# Fitting a minibinder to a B12-binding domain

How does a small protein cover an oily patch that has charges along its edge? That is the problem posed by this site on a B12-binding domain-containing protein from a Gemmatimonadota bacterium. Methionine, valine and aromatic side chains lie beside arginine and glutamate, and a partner must shield the first group from water without leaving the second stranded.

The target sequence: MPIQPVGGHVAPDTERVTLALDHIKQMRTDALEQLLMRSAVEMRPHELVESLMVPLLQEVGRGWQAGRLPPSTEHIASVAIRRFLEWMSSTNQKDQAAPLALTGTPAGQQHEFGALLAGVVAAYEGWRVRFLGPDLPALEIARAAQTMNARMVALSAVHPRLDAKGVHEVLELRRLLTTNVKIVIGGAGAEPHRDRWQEAGILSPSTFSGFRDSLQIPENKS

The starting binder, 63 residues long: SREERLSRELTRAAALVQVQVDRGVNPRRKARLLRRLLRASRSPDDRAFARRALRAAWERFGV

The binder's first helix lies across target residues Met37, Val41, Trp87 and Met88, while its third meets Arg38, Val41 and Glu42. Every structure and binding outcome here is computed, and none has been tested by experiment. Each variant makes its swaps in the current lead, the best binder so far, and is compared with it.

## 1. Leu16Ala and Asp22Trp

Both positions are on the binder's first helix, where Leu16 rests on the target's Trp87 and Asp22 on its Pro45 and Tyr124. Does this pair of swaps improve predicted binding over the starting design?

Yes, it does, and the variant becomes the current lead. Ala16 only grazes Trp87, while Trp22 lies against the target's Pro45, Leu48 and Met88. A large ring probably suits these nonpolar neighbors better than a carboxylate does, though the swaps came together and neither can claim the credit alone.

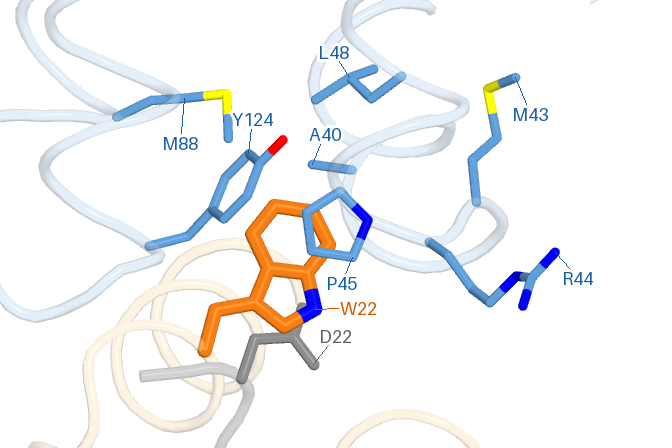
Asp22Trp near target Pro45, Leu48, Met88 and Tyr124, with the old side chain in gray, the new one in orange and target residues in blue. Here and below, any dashes link polar atoms that lie close in one sampled model; the text goes by what most predictions agree on, which may be fewer bonds.

## 2. Ala14Gln

Ala14, on the first helix, just brushes the target's Val41. Suppose we need a binder at least as good as the current lead: does Ala14Gln clear that bar?

No, it is predicted to fall far short. The binder adopts a different pose, in which Gln14 finds no lasting contact with the target. The original arrangement may have no room for a longer, polar side chain here.

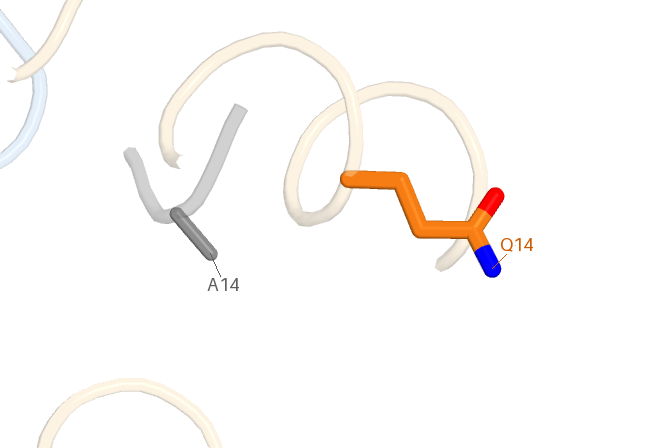
Ala14Gln, with the old binder laid onto the new pose and no target residue close enough to be drawn.

## 3. Val19Trp and Trp22Tyr

The binder's Val19 sits against target Trp87 and Met88, one helical turn from Trp22 and its contacts with Pro45, Leu48 and Met88. Do these swaps reduce predicted binding?

Yes, sharply. Trp19 hydrogen-bonds to the backbone of target Ala40 and touches Pro45, Met88, Ala123 and Tyr124, while Tyr22 meets Arg44 and Pro45. But the pose shifts, and the binder's Thr11 loses its hold on target Gln34 and Arg38. The new contacts seem to come at the cost of how the whole helix is seated.

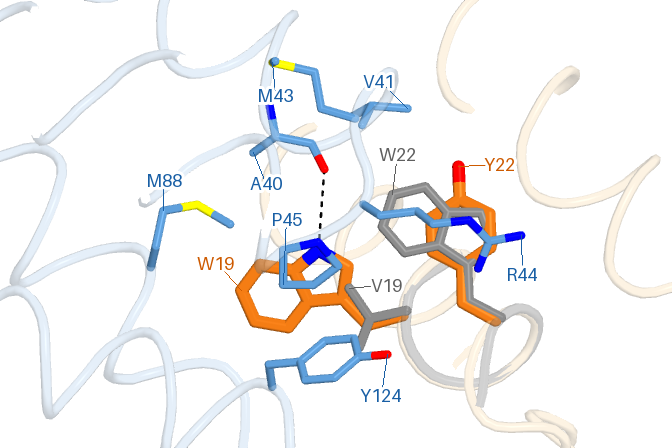
Val19Trp and Trp22Tyr near target Ala40, Arg44, Pro45, Met88 and Tyr124, with the old binder laid onto the new pose.

## 4. Arg8Glu

Arg8, early in the first helix, makes only glancing contact with the target's Gln34. Does reversing its charge strengthen the binder's modelled hold?

No, predicted binding stays roughly where it was, so the lead is unchanged. Glu8 settles against Gln34, a neutral partner at the rim that plausibly accepts either charge.

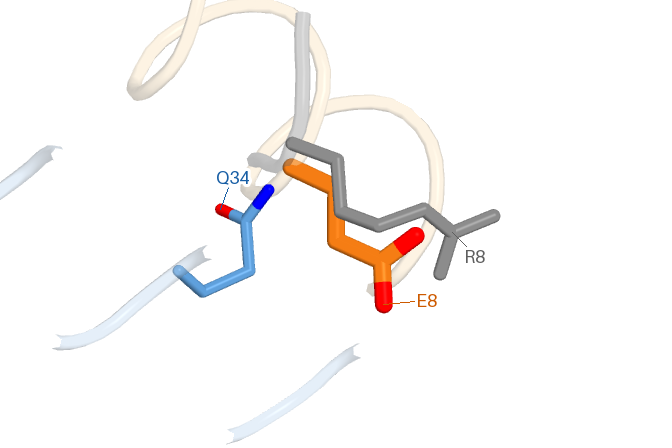
Arg8Glu beside target Gln34.

## 5. Trp22Tyr

Now Trp22, the binder's contact with target Pro45, Leu48 and Met88, changes alone. If we dropped Trp22Tyr from the panel, would we miss a better predicted binder?

No, it is expected to bind about the same, and the lead keeps tryptophan. Tyr22 touches the target's Pro45 and Tyr124, so either ring appears able to cover this patch. That points to Val19Trp, alone or in combination with the tyrosine, as the trouble in variant 3.

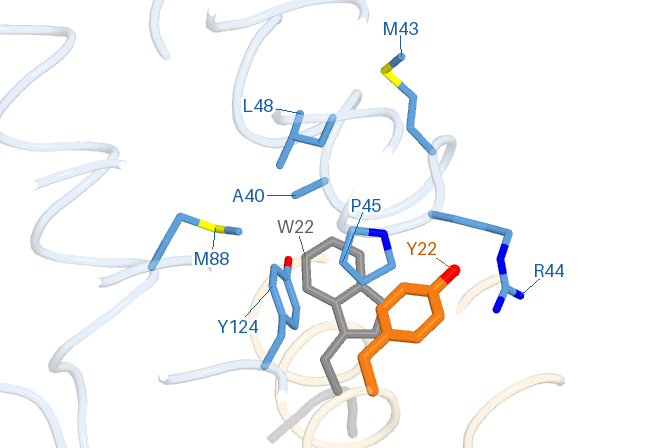
Trp22Tyr near target Pro45, Leu48, Met88 and Tyr124.

## 6. Ala14Glu

We return to the binder's Ala14 and its light touch on target Val41. Which word fits the predicted binding of Ala14Glu, stronger or weaker?

Weaker, by a wide margin. The complex can no longer be modelled with confidence, so there are no new contacts to read. Since uncharged glutamine also fared badly, size or polarity is a likelier cause than charge alone.

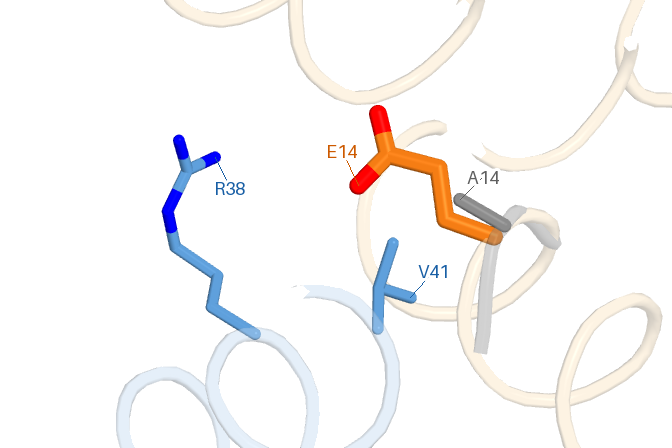
Ala14Glu near target Arg38 and Val41, with the variant laid onto the earlier design's pose.

## 7. Arg52Phe

On the binder's third helix, Arg52 lies against target Val41 and Glu42. Compared with the current lead, does Arg52Phe improve predicted binding?

No, it declines. Phe52 keeps Val41 but loses Glu42, and the salt bridge from binder Asp45 to target Arg38 also goes. Arginine may fit because it offers both a hydrocarbon stem for the valine and a positive tip near the glutamate.

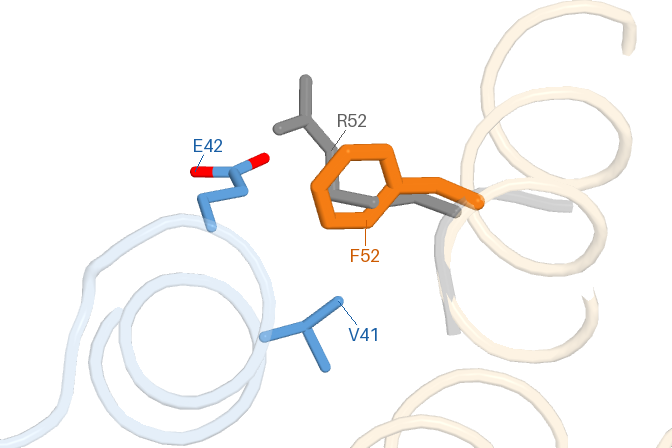
Arg52Phe beside target Val41 and Glu42.

## 8. Gln18Met and Arg23Phe

In the first helix, Gln18 rests on target Val41. Arg23 touches the target's Ser89, Thr91 and Ala123, hydrogen-bonding to Thr91 and the Ser89 backbone. Does a variant with both swaps at least match the current lead?

Yes, it is predicted to surpass it, and it takes over as lead. Met18 stays on Val41, while Phe23 meets target Asn92, Ala123 and Tyr124 and forms a backbone hydrogen bond with Lys94. The binder's Arg12 also gains target Trp87, and its Gln20 gains Thr91, although the Asp45 salt bridge to target Arg38 is lost. Better nonpolar coverage is a reasonable explanation, but we cannot divide it between the swaps.

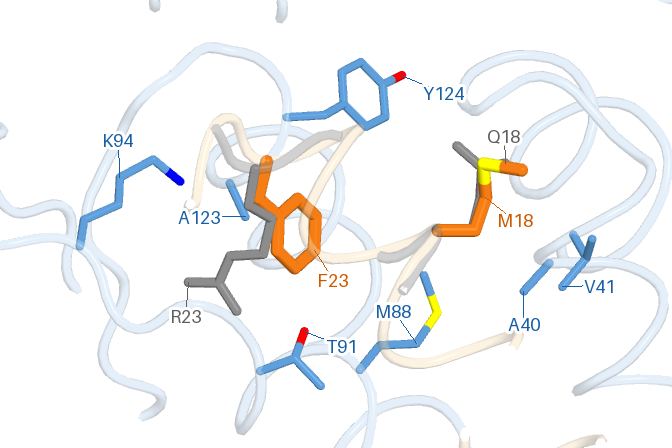
Gln18Met and Arg23Phe near target Val41, Thr91, Lys94, Ala123 and Tyr124.

## 9. Ala15Trp

Ala15, midway along the first helix, nestles against target Met37 and Trp87. Does Ala15Trp reduce predicted binding?

Yes, severely, and no reliable pose emerges. A methyl group already reaches the target here, so an indole probably cannot fit without prying the helix away.

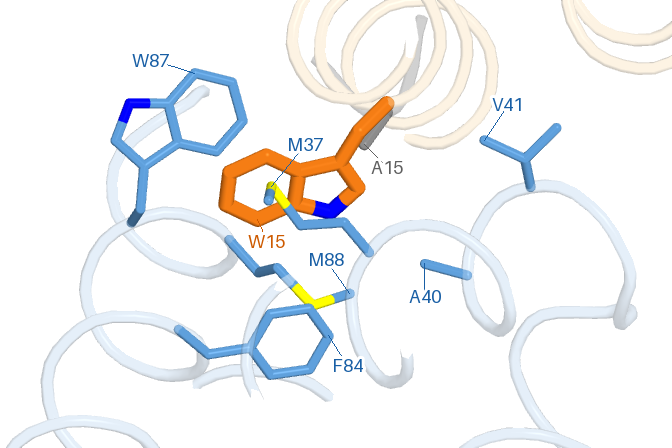
Ala15Trp among target Met37, Val41, Phe84, Trp87 and Met88.

## 10. Ala15His

Histidine offers a smaller, more polar ring in place of the same alanine against target Met37 and Trp87. Does Ala15His strengthen the modelled grip?

No, predicted binding becomes much weaker, again without a trustworthy pose. Two chemically different rings giving the same result suggests that space is the constraint.

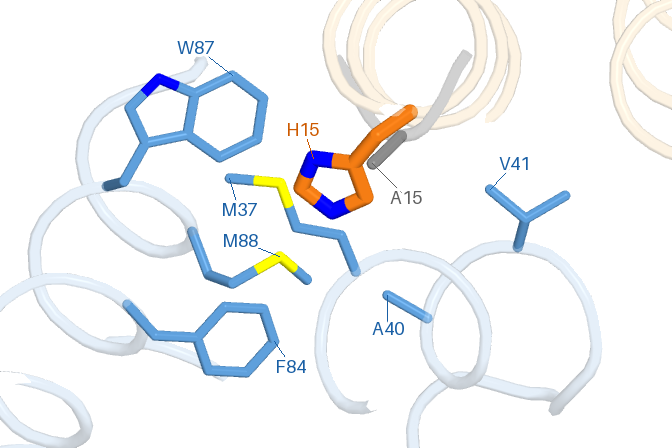
Ala15His among target Met37, Val41, Phe84, Trp87 and Met88.

## 11. Arg12Phe

One turn earlier, the binder's Arg12 also lies on target Met37 and Trp87. Would leaving out Arg12Phe cost us a better predicted binder?

No, we can let it go, because expected binding drops steeply. Phe12 touches the same residues, and the binder's Gln20 loses target Thr91. These contacts do not explain so large a fall, though arginine's flexibility or charge may matter.

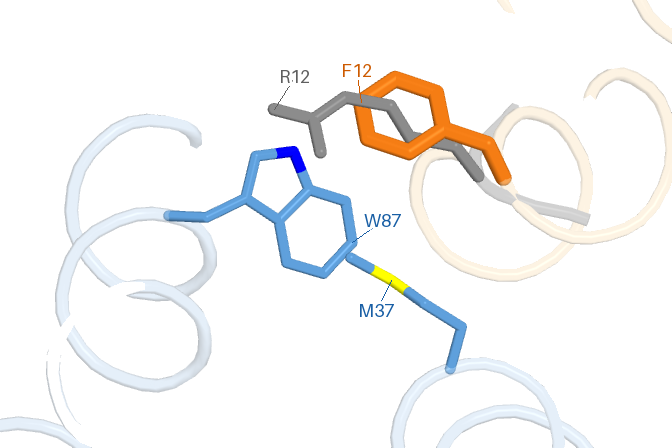
Arg12Phe beside target Met37 and Trp87.

## 12. Arg12Gly and Ala14Ile

This variant removes the Arg12 side chain that covers target Met37 and Trp87, and enlarges Ala14 beside target Val41. Is predicted binding stronger or weaker?

Far weaker, and the binder cannot be placed with confidence. Glycine gives up packing and tends to loosen helices, while isoleucine may crowd position 14. Either or both could be responsible.

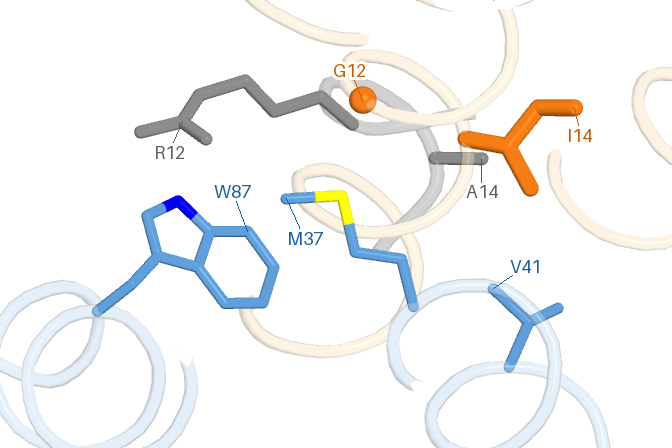
Arg12Gly and Ala14Ile near target Met37, Val41 and Trp87.

## 13. Phe49Ile

Phe49, on the binder's third helix, lies across target Arg38, Val41 and Glu42. Does Phe49Ile improve on the current lead's predicted binding?

No, the two are on a par, and the lead stands. Ile49 keeps the same neighbors, while binder Ser7 gains a hydrogen bond to target Gln34 and Arg52 gains contact with Glu42. An aromatic ring seems unnecessary here.

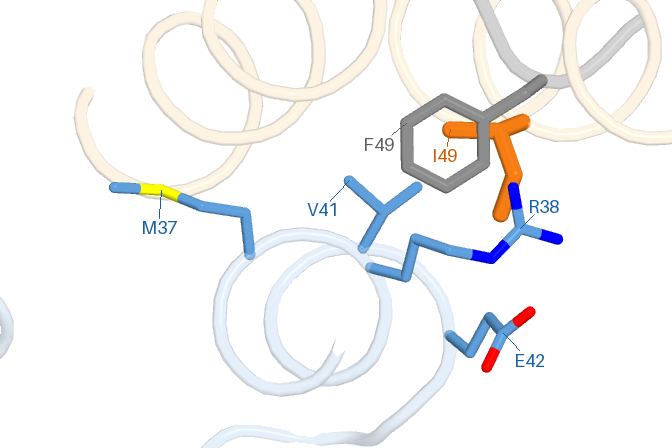
Phe49Ile near target Arg38, Val41 and Glu42.

## 14. Phe49Leu

Now leucine replaces that phenylalanine over target Arg38, Val41 and Glu42. Does Phe49Leu meet the bar set by the current lead?

Yes, it is predicted to exceed it, and becomes the new lead. Leu49 holds the same partners and binder Arg52 gains target Glu42, though Gln20 lets go of target Thr91 and Val25 of Gln93. Isoleucine brought the Arg52 contact too, so that alone cannot explain the gain. Leucine's shape, or its greater ease in a helix, may make the difference.

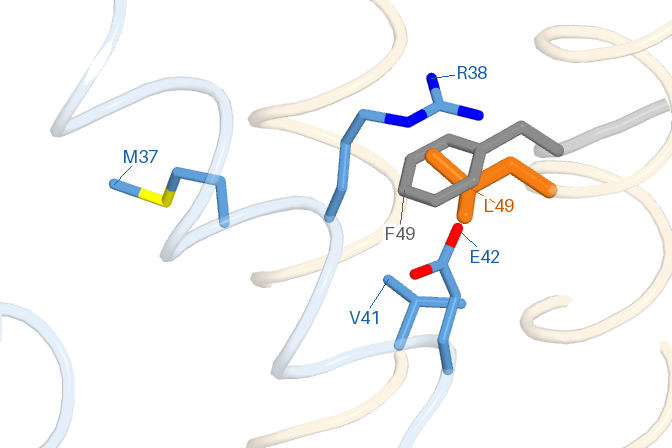
Phe49Leu near target Arg38, Val41 and Glu42.

## 15. Val25Ser and Leu49Phe

Val25, in the loop after the binder's first helix, touches target Asn92, and Leu49 covers target Arg38, Val41 and Glu42. Do these swaps reduce predicted binding?

Yes, greatly, so neither is kept. Ser25 touches target Asn92 and Gln93 and hydrogen-bonds to the Gln93 backbone. Phe49 retains leucine's neighbors, but binder Arg52 loses Glu42. Restoring phenylalanine undoes the previous gain, and the size of the fall suggests that serine adds a cost despite its new bond.

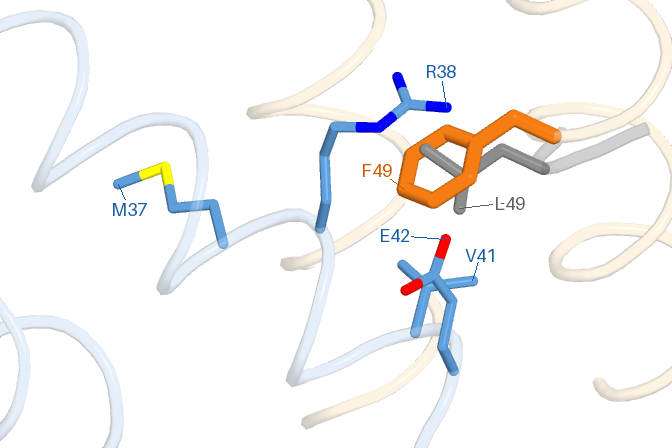
Leu49Phe near target Arg38, Val41 and Glu42.

## What this target wants

The best design overall is variant 14, carrying Leu16Ala, Gln18Met, Asp22Trp, Arg23Phe and Phe49Leu. It is predicted to bind far better than the starting design, with a confidently modelled interface.

Its sequence: SREERLSRELTRAAAAVMVQVWFGVNPRRKARLLRRLLRASRSPDDRALARRALRAAWERFGV

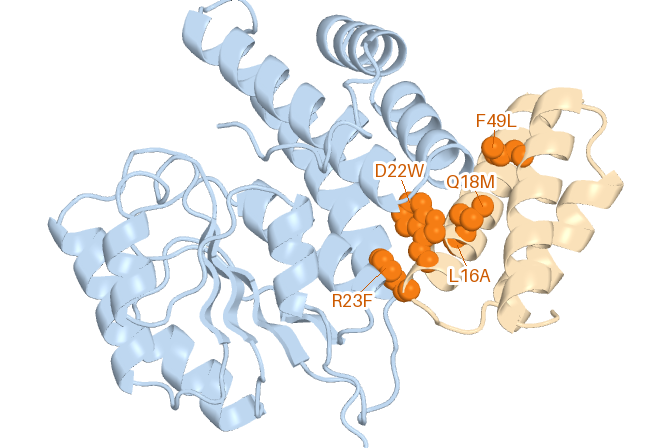
The whole final complex, with the target in pale blue, the binder in pale orange and side chains that differ from the start as orange spheres.

The predictions favor a first helix that is compact in the middle and aromatic at its far end. Binder Ala15, Ala16 and Val19 lie against target Trp87, with Met18 on Val41. An aromatic residue at 22, tryptophan or tyrosine, covers the patch around target Pro45, and Phe23 reaches Val120, Ala123 and Tyr124. Met18 and Phe23 were tested only together, as were Ala16 and the original change at 22.

Around that core, the favored design keeps Thr11 hydrogen-bonded to target Gln34, Arg12 over Met37 and Trp87, and Val25 against Asn92. On the third helix, Asp46 pairs with target Arg38, leucine is the best of the residues tried at 49, and Arg52 spans target Val41 and Glu42. Position 8 tolerates either charge.

The predictions argue against enlarging Ala14 or Ala15, against phenylalanine at 12 or 52, and, less directly, against tryptophan at 19 or serine at 25. Added bulk appears useful only where the target has room for it and the helix can stay seated.